The target was glutelin from Alphaproteobacteria.

Target sequence: MRTRLVSLFSFAVALGLTAGAAQAADKFECPAAAGQDRPTLAPDLLKTVPTGEALGKLETLQNAVELLRTNGVRSTTTVNYLMASYCPWIAANTKLSDADKTSEMRRFATRVAGIVYSRQDAEEILFSVPLSPREAADLEARARAANTTPSDWIARTLRPALKTP

Starting nanobody, numbered sequentially along the chain: QVQLQESGGGLVQAGGSLRLSCVASGRTDIIGYTVWFRQAPGKERKFVAAIFDEDTRYAESVKGRFTISRDNAKNTVHLQMNSLKPEDTAVYYCHSWDKLTMKRYWGKGTQVTVSS

The two are predicted to dock like this:
């Protein structure tokens, strides 16, 4: 009987150790650069679309998206191209952990999608708003108290402010 | 079809220099970036240096000793390696991305051996 209790505690400790296995997330990798969906753009014009660090600047990224869009490049191709152009710069940053690299690429992908699809026939336009960990925790608590999602809580809270001159 | 060929490897004494070249051949129109990796026997491949349009990046272990550069007229990227140390011994690989085709390419590698 005491051996079963020790096994149950060992099982609970093993579950705690599996949280450490979750910390052993996959090594950071850039998305595959598939050549099937490449931009159909004149080479001289394509040369003007920057790679690397420059794409981290919002104005540069907006200009790159607009150039591709006005030259008939499809939205999905634009996303894939810009991801392939930016990711290796982040991958090469030896000051970032793999988790930080993943976070940066997630933020970049959100920015790209927000720009590329902001003028699509979508029912809603999504914005990304950086919050501190404390602000995010407070948001989650308020949404829970209101028995709703954080996104819904934000929308309900924001809409009255948008009606104020 | 794009092919990458490394050259310039060899045996050199500690403190010496080598210049590696990565030549892209075939129908490559625009090289977006080139990255040098190295792999010591029994170890995983490690980042060495990268060149993008206007920007370069170096592993801390090679900063100040290695210089990456591009010759666009020849579709060639060079890695100038100075003050070589035995711990720089490895197979050096180049890796490139073509902006036009969006394909990534690897070279076959070139051996660099630095003797004490």
């Amino acid at each position: 009987m005491r051996t079963r209790l020790v096994s149950l505690f060992s099982f609970a400790v093993a579950l705690g150790l599996t949280a450490g296995a979750a910390q052993a997330a996959d090594k950071f990798e850039c998305p595959a650069a598939a050549g099937q969906d490449r931009p159909t753009l004149a080479p001289d014009l394509l040369k003007t679309v920057p790679t690397g660090e420059a794409l981290g600047k919002l104005e540069t990224l907006q200009n790159a998206v607009e150039l591709l869009r006005t030259n008939g490049v499809r939205s999905t191709t634009t996303v894939n191209y810009l991801m392939a152009s930016y990711c290796p710069w982040i991958a090469a940053n030896t000051k970032l952990s793999d988790a930080d690299k993943t976070s940066e690429m997630r933020r970049f992908a959100t920015r790209v999608a927000g720009i590329v699809y902001s003028r699509q026939d979508a029912e809603e336009i999504l914005f990304s708003v950086p919050l501190s960990p404390r602000e995010a925790a407070d948001l989650e608590a308020r949404a829970r108290a209101a028995n709703t999602t954080p996104s819904d809580w934000i929308a309900r809270t924001l809409r009255p402010a948008l009606k104020t001159p | 079809q794009v092919q990458l060929q490394e050259s310039g490897g060899g045996l050199v004494q500690a403190g010496g220099s080598l210049r590696l070249s990565c030549v892209a051949s075939g129908r490559t129109d625009i090289i977006g970036y080139t990255v040098w990796f190295r792999q010591a026997p029994g170890k995983e491949r490690k980042f060495v240096a990268a060149i993008f349009d206007e920007d370069t990046r170096y592993a801390e272990s090679v900063k100040g000793r290695f210089t990456i550069s591009r010759d666009n007229a020849k579709n060639t990227v060079h890695l100038q390696m100075n003050s070589l140390k035995p711990e720089d011994t490895a197979v050096y690989y180049c890796h490139s991305w073509d902006k036009l085709t969006m394909k990534r390419y690897w070279g076959k590698g070139t051996q660099v051996t630095v003797s004490s």

All structures and binding effects reported here were computed, and none was measured.

## Ile30 to Leu

For Ile30 to Leu, in the binder's CDR1, the predicted binding verdict was favorable. Isoleucine had rested against the target's helical Pro43 and Lys47, whereas leucine held no persistent contact. Elsewhere, the binder's Lys99 reached Lys47 and its Asp53 gained a backbone hydrogen bond to the target's Thr51, while Gly32 lost one. Any benefit was therefore probably indirect. This candidate became the incumbent, the best design so far.

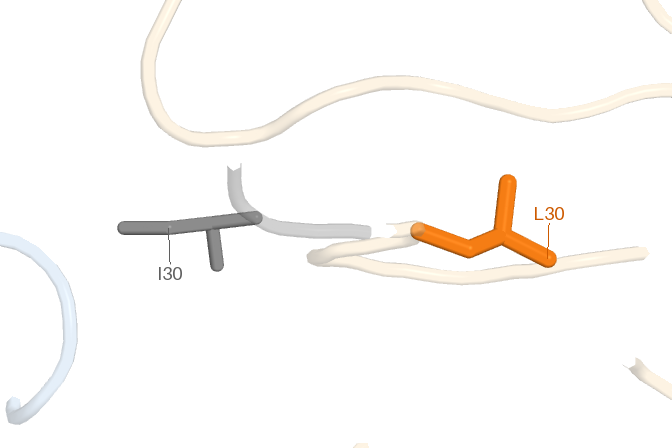
Ile30 to Leu, with the old binder overlaid on the new pose, the old side chain gray and the new orange; target residues, otherwise blue, are too distant to appear. Throughout, dashed lines are the polar contacts of just the one model drawn; the text counts only contacts that most of the models share.

## Gly32 to Ala

Turning to Gly32 to Ala, also in CDR1, the mutation was predicted to hurt binding. Glycine had only grazed the target's Thr51, and alanine pressed against it. Although the binder's Leu30 gained contacts, Phe52 lost the target's Thr51 and Gly52, and Asp53 lost its new hydrogen bond. The added methyl may have displaced CDR2 from this target loop.

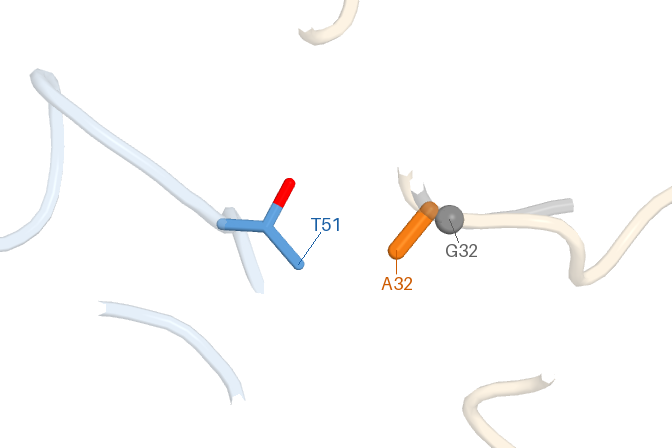
Gly32 to Ala, beside the target's Thr51.

## Arg57 to Val

Against the target, the CDR2 variant Arg57 to Val performed far worse than the incumbent in prediction. Arginine had lain along the target's Trp89, Ala92 and Asn93 and hydrogen-bonded to the Trp89 backbone. Valine has neither that reach nor a side-chain donor, which may explain why no reliable pose emerged.

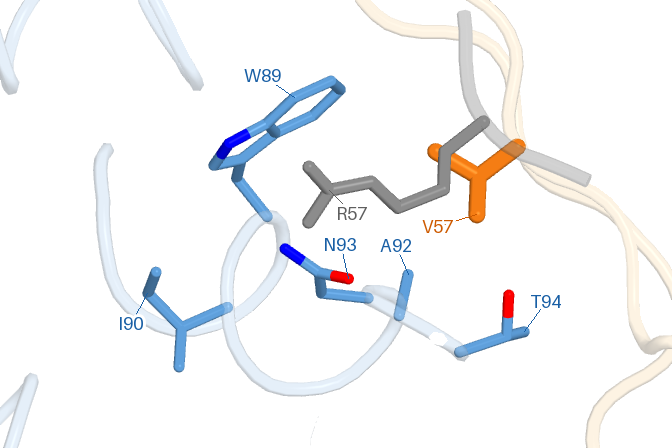
Arg57 to Val, with the target's Trp89, Ile90, Ala92, Asn93 and Thr94.

## Thr56 to Val

The CDR2 mutation Thr56 to Val seemed, by computation, to help binding. Both residues merely brushed the target's Trp89, so exchanging a hydroxyl for a methyl changed little locally. Farther away, the binder's Asp29 formed a salt bridge with the target's Lys47 and Leu30 met Pro43, while Asp53 and Lys99 gave up some contacts. A small shift in the pose may have been responsible. The new incumbent carried both Leu30 and Val56.

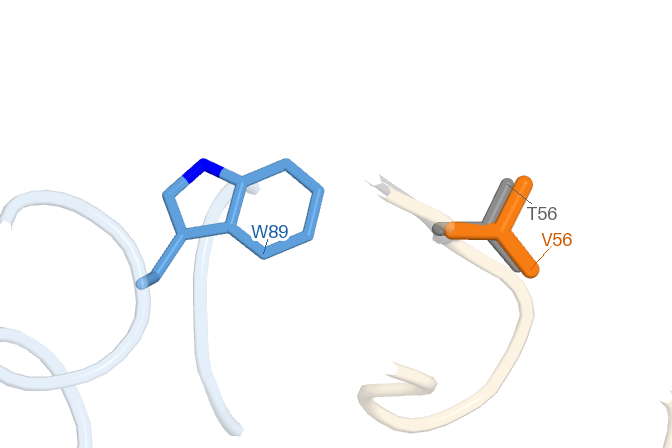
Thr56 to Val, near the target's Trp89.

## Val56 to Arg

For Val56 to Arg, the predicted verdict was strongly unfavorable. Arginine, too, scarcely met the target's Trp89, while the binder's Asp29 and Leu30 loosened against Lys47 and Leu46, respectively. A long, charged side chain may have unsettled the loop, but the contacts did not account for so large a decline.

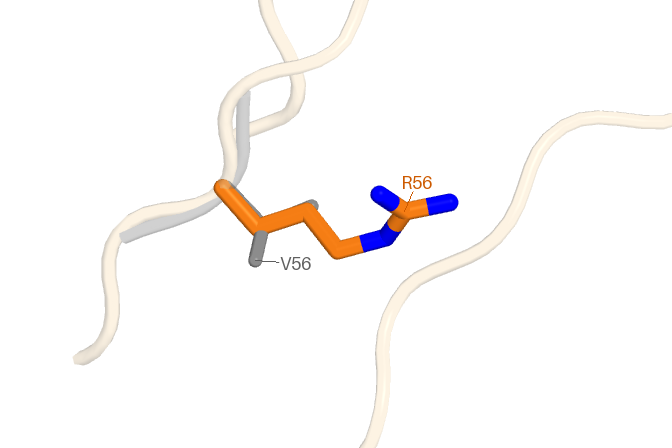
Val56 to Arg, with the old binder overlaid on the new pose and no target residue close enough to draw.

## Arg57 to Val, with Val56

Revisited beside Val56, Arg57 to Val was predicted to hurt binding severely. The mutation again removed the hydrogen bond to the target's Trp89 backbone and the long side chain that lay across Ala92 and Asn93, and no dependable pose was found. The neighboring valine evidently offered no compensation.

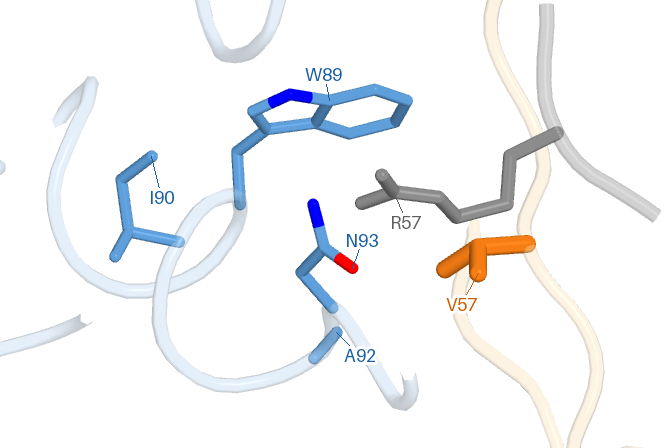
Arg57 to Val, with the target's Trp89, Ile90, Ala92 and Asn93.

## Lys99 to Phe

The CDR3 variant Lys99 to Phe fared far worse than the incumbent in modelled binding. Lysine had hydrogen-bonded to the backbone of the target's Leu46, Lys47 and Val49, where a helix gives way to a loop, while lying against Leu46 and Tyr81. Exposed carbonyls at a helix end suit an ammonium group. A phenyl ring cannot donate those bonds, a likely reason that the candidate could not be placed with confidence.

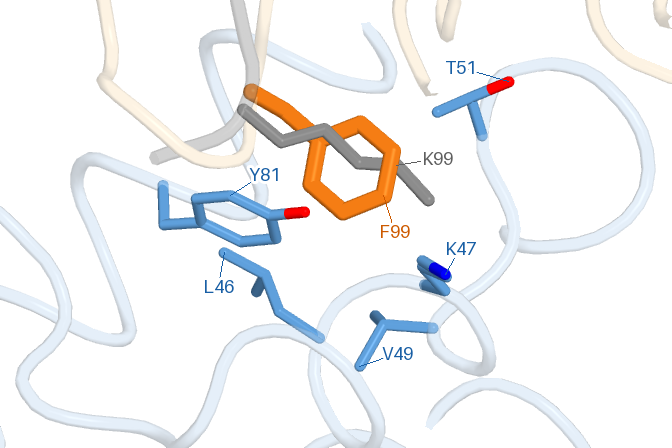
Lys99 to Phe, overlaid on the earlier pose, with the target's Leu46, Lys47, Val49, Thr51 and Tyr81.

## Gly32 to Ala, with Val56

On the Val56 background, Gly32 to Ala appeared to weaken predicted binding greatly. Here glycine had made a backbone hydrogen bond to the target's Thr51, which alanine reduced to a glancing contact. The binder's Phe52 again lost Thr51, Leu30 lost Leu46, and Met102 shifted from Pro39 toward Ala33 and Arg38. Both alanine candidates suggested that this position needed glycine's small size or backbone freedom.

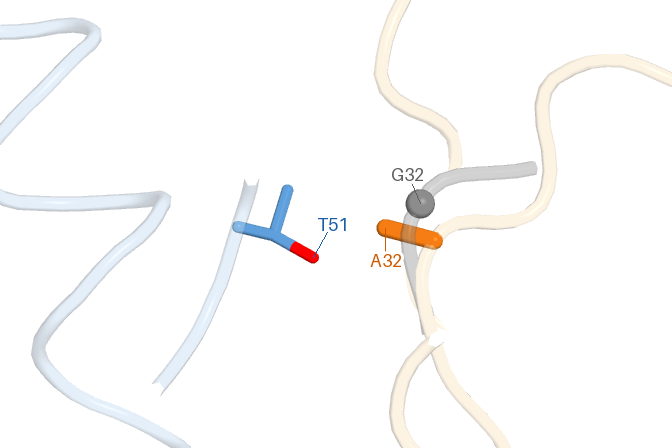
Gly32 to Ala, next to the target's Thr51.

## Trp97 to Lys

For Trp97 to Lys, in CDR3, the computed binding verdict was heavily unfavorable. The indole had covered the target's Tyr81, Ala84 and Ser85, an uncharged helical face whose small residues leave room for a broad ring. Lysine yielded no credible pose, probably because it removed that flat surface and brought a charge with no obvious partner.

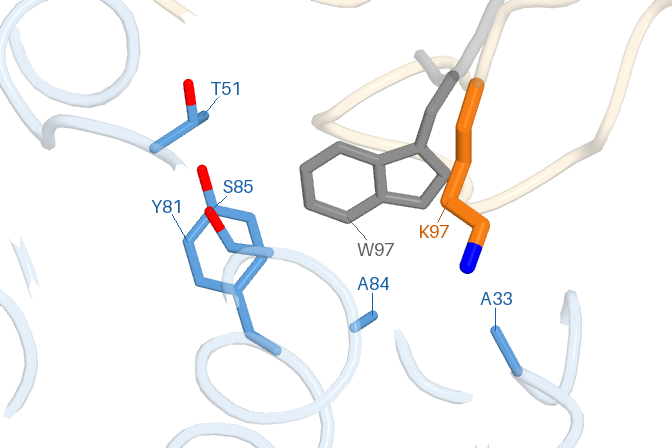
Trp97 to Lys, overlaid on the earlier pose, with target residues including Tyr81, Ala84 and Ser85.

## Phe52 to Tyr

Moving to CDR2, Phe52 to Tyr was predicted to harm binding markedly. Phenylalanine had nestled between the target's loop residues Thr51 and Gly52 and its helical Pro88 and Trp89. Tyrosine adds only a hydroxyl, yet the complex could no longer be modelled reliably. The site may have lacked either space or a hydrogen-bond partner for that group.

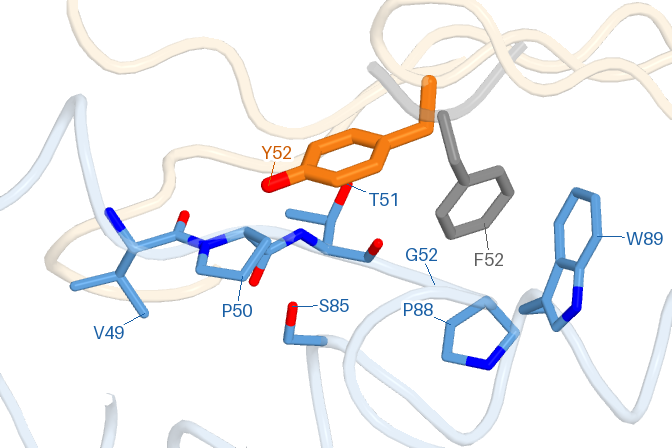
Phe52 to Tyr, overlaid on the earlier pose, with target residues including Thr51, Gly52, Pro88 and Trp89.

## Arg57 to Tyr

Against the target, the Arg57 to Tyr variant was expected to perform far below the incumbent. Like valine, tyrosine gave no trustworthy pose in place of arginine's contacts with the target's Trp89, Ala92 and Asn93. Bulk and a hydroxyl were apparently no substitute for a flexible chain ending in a guanidinium group.

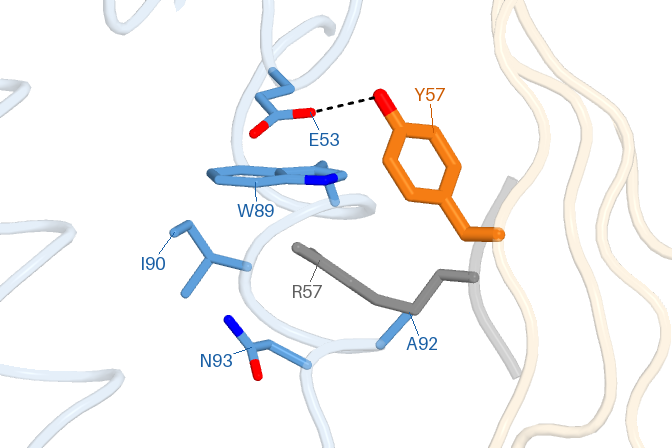
Arg57 to Tyr, with the target's Glu53, Trp89, Ile90, Ala92 and Asn93.

## Leu30 to Gly

Leu30 to Gly seemed detrimental to predicted binding. In the incumbent, leucine had settled against the target's Pro43, Leu46 and Lys47, and glycine kept no lasting hold on them. The binder's Leu100 moved onto Pro43, and Lys99 exchanged its packing against Leu46 and Tyr81 for other contacts. These adjustments apparently did not replace the lost nonpolar side chain.

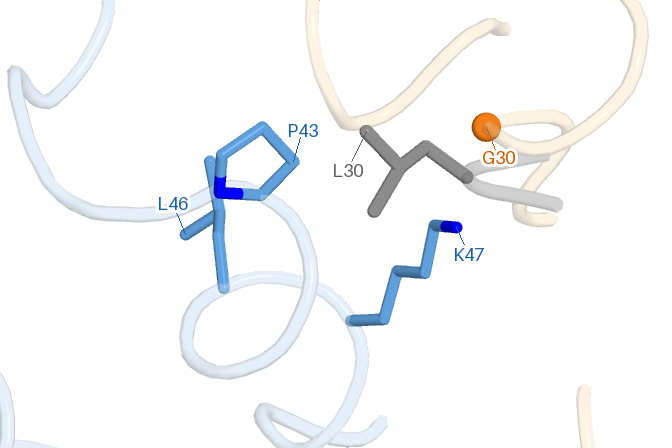
Leu30 to Gly, with the target's Pro43, Leu46 and Lys47.

## Arg57 to Lys

For Arg57 to Lys, the predicted verdict was sharply unfavorable. Lysine preserved the positive charge and still lay along the target's Trp89, Ala92 and Asn93, but the hydrogen bond to the Trp89 backbone disappeared. The binder's Asp29, Leu30 and Phe52 also lost contacts. Taken with valine and tyrosine, this result pointed to the hydrogen-bonding geometry of arginine, beyond charge or length alone.

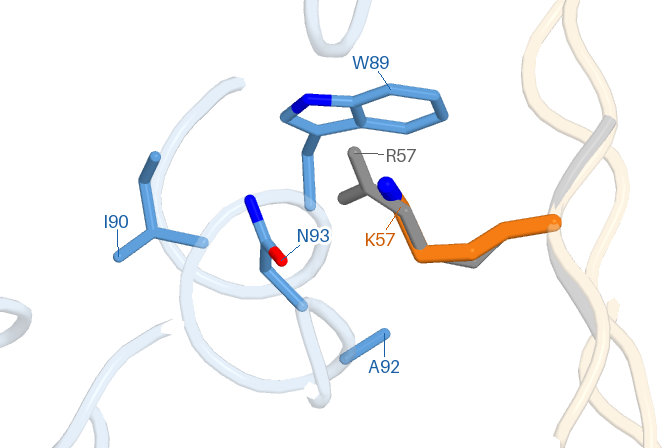
Arg57 to Lys, with the target's Trp89, Ile90, Ala92 and Asn93.

## Leu30 to Ser

Returning to CDR1, Leu30 to Ser was predicted to hurt binding substantially. Serine only skimmed the target's Lys47 and gave up Pro43 and Leu46. As with glycine, the binder's Leu100 moved onto Pro43 and Lys99 lost its packing against Leu46. A small polar residue presumably suited this nonpolar patch poorly, although the contacts did not show why the decline exceeded that with glycine.

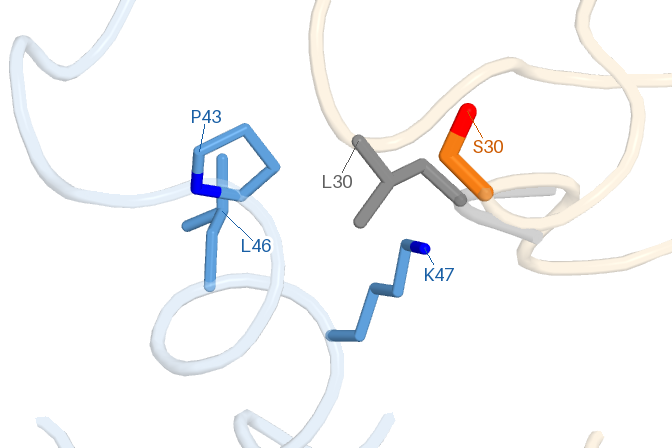
Leu30 to Ser, with the target's Pro43, Leu46 and Lys47.

## Ala59 to Tyr

The CDR2 variant Ala59 to Tyr fell below the incumbent in modelled binding. Alanine had hardly reached the target's Thr94, whereas tyrosine rested against this loop residue, with no changes noted elsewhere. The added contact brought no net benefit, and the contacts left the decline unexplained.

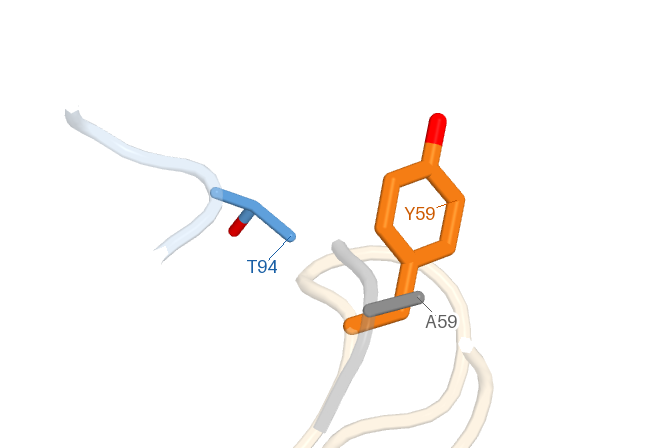
Ala59 to Tyr, beside the target's Thr94.

## Leu100 to Phe

The CDR3 mutation Leu100 to Phe appeared to weaken predicted binding. Phenylalanine retained leucine's contact with the target's Leu46 and extended to Arg38, while the binder's Lys99 gained Thr51 and Met102 also gained Arg38. The rigid ring may have fitted less comfortably, but no lost contact accounted for the result.

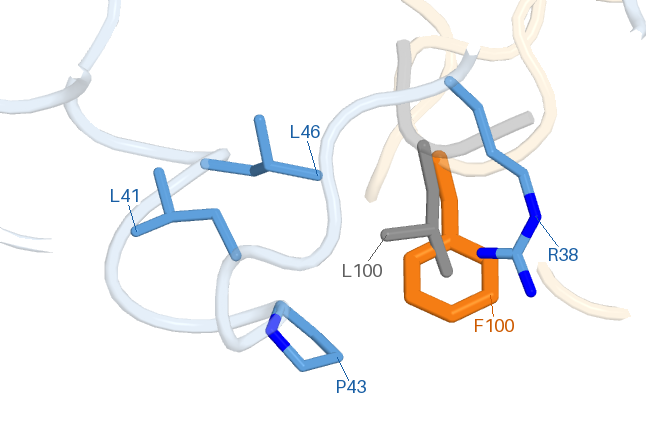
Leu100 to Phe, with the old binder overlaid on the new pose and the target's Arg38, Leu41, Pro43 and Leu46.

## The resulting design

The best design overall combined Ile30 to Leu with Thr56 to Val. It was predicted to bind far better than the starting nanobody, although its modelled interface carried only moderate confidence.

Final sequence: QVQLQESGGGLVQAGGSLRLSCVASGRTDLIGYTVWFRQAPGKERKFVAAIFDEDVRYAESVKGRFTISRDNAKNTVHLQMNSLKPEDTAVYYCHSWDKLTMKRYWGKGTQVTVSS

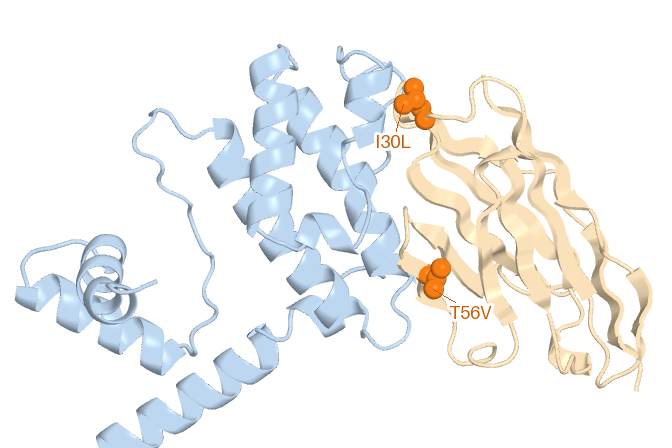
The final complex, with the target pale blue, the binder pale orange and the mutated side chains as orange spheres.

## What the target asks of a binder

The predictions favored keeping the binder residues that appeared to carry the interface: a broad aromatic at Trp97 over the target's Tyr81, Ala84 and Ser85, and an unsubstituted ring at Phe52 between Thr51 and Trp89. They also favored long, positively charged donors to the target's backbone, with Arg57 directed at Trp89 and Lys99 at Leu46, Lys47 and Val49.

Around this core, the models preferred glycine at binder position 32, leucine at 30 against the target's Pro43, Leu46 and Lys47, and a compact, nonpolar valine at 56. They disfavored replacing Arg57, even with lysine, removing the donor at 99, placing charge at 56 or 97, adding a hydroxyl at 52, and shrinking residue 30. Larger aromatic residues at 59 and 100 added contacts yet lowered predicted binding, so the predictions favored preserving the existing fit over simply enlarging the interface.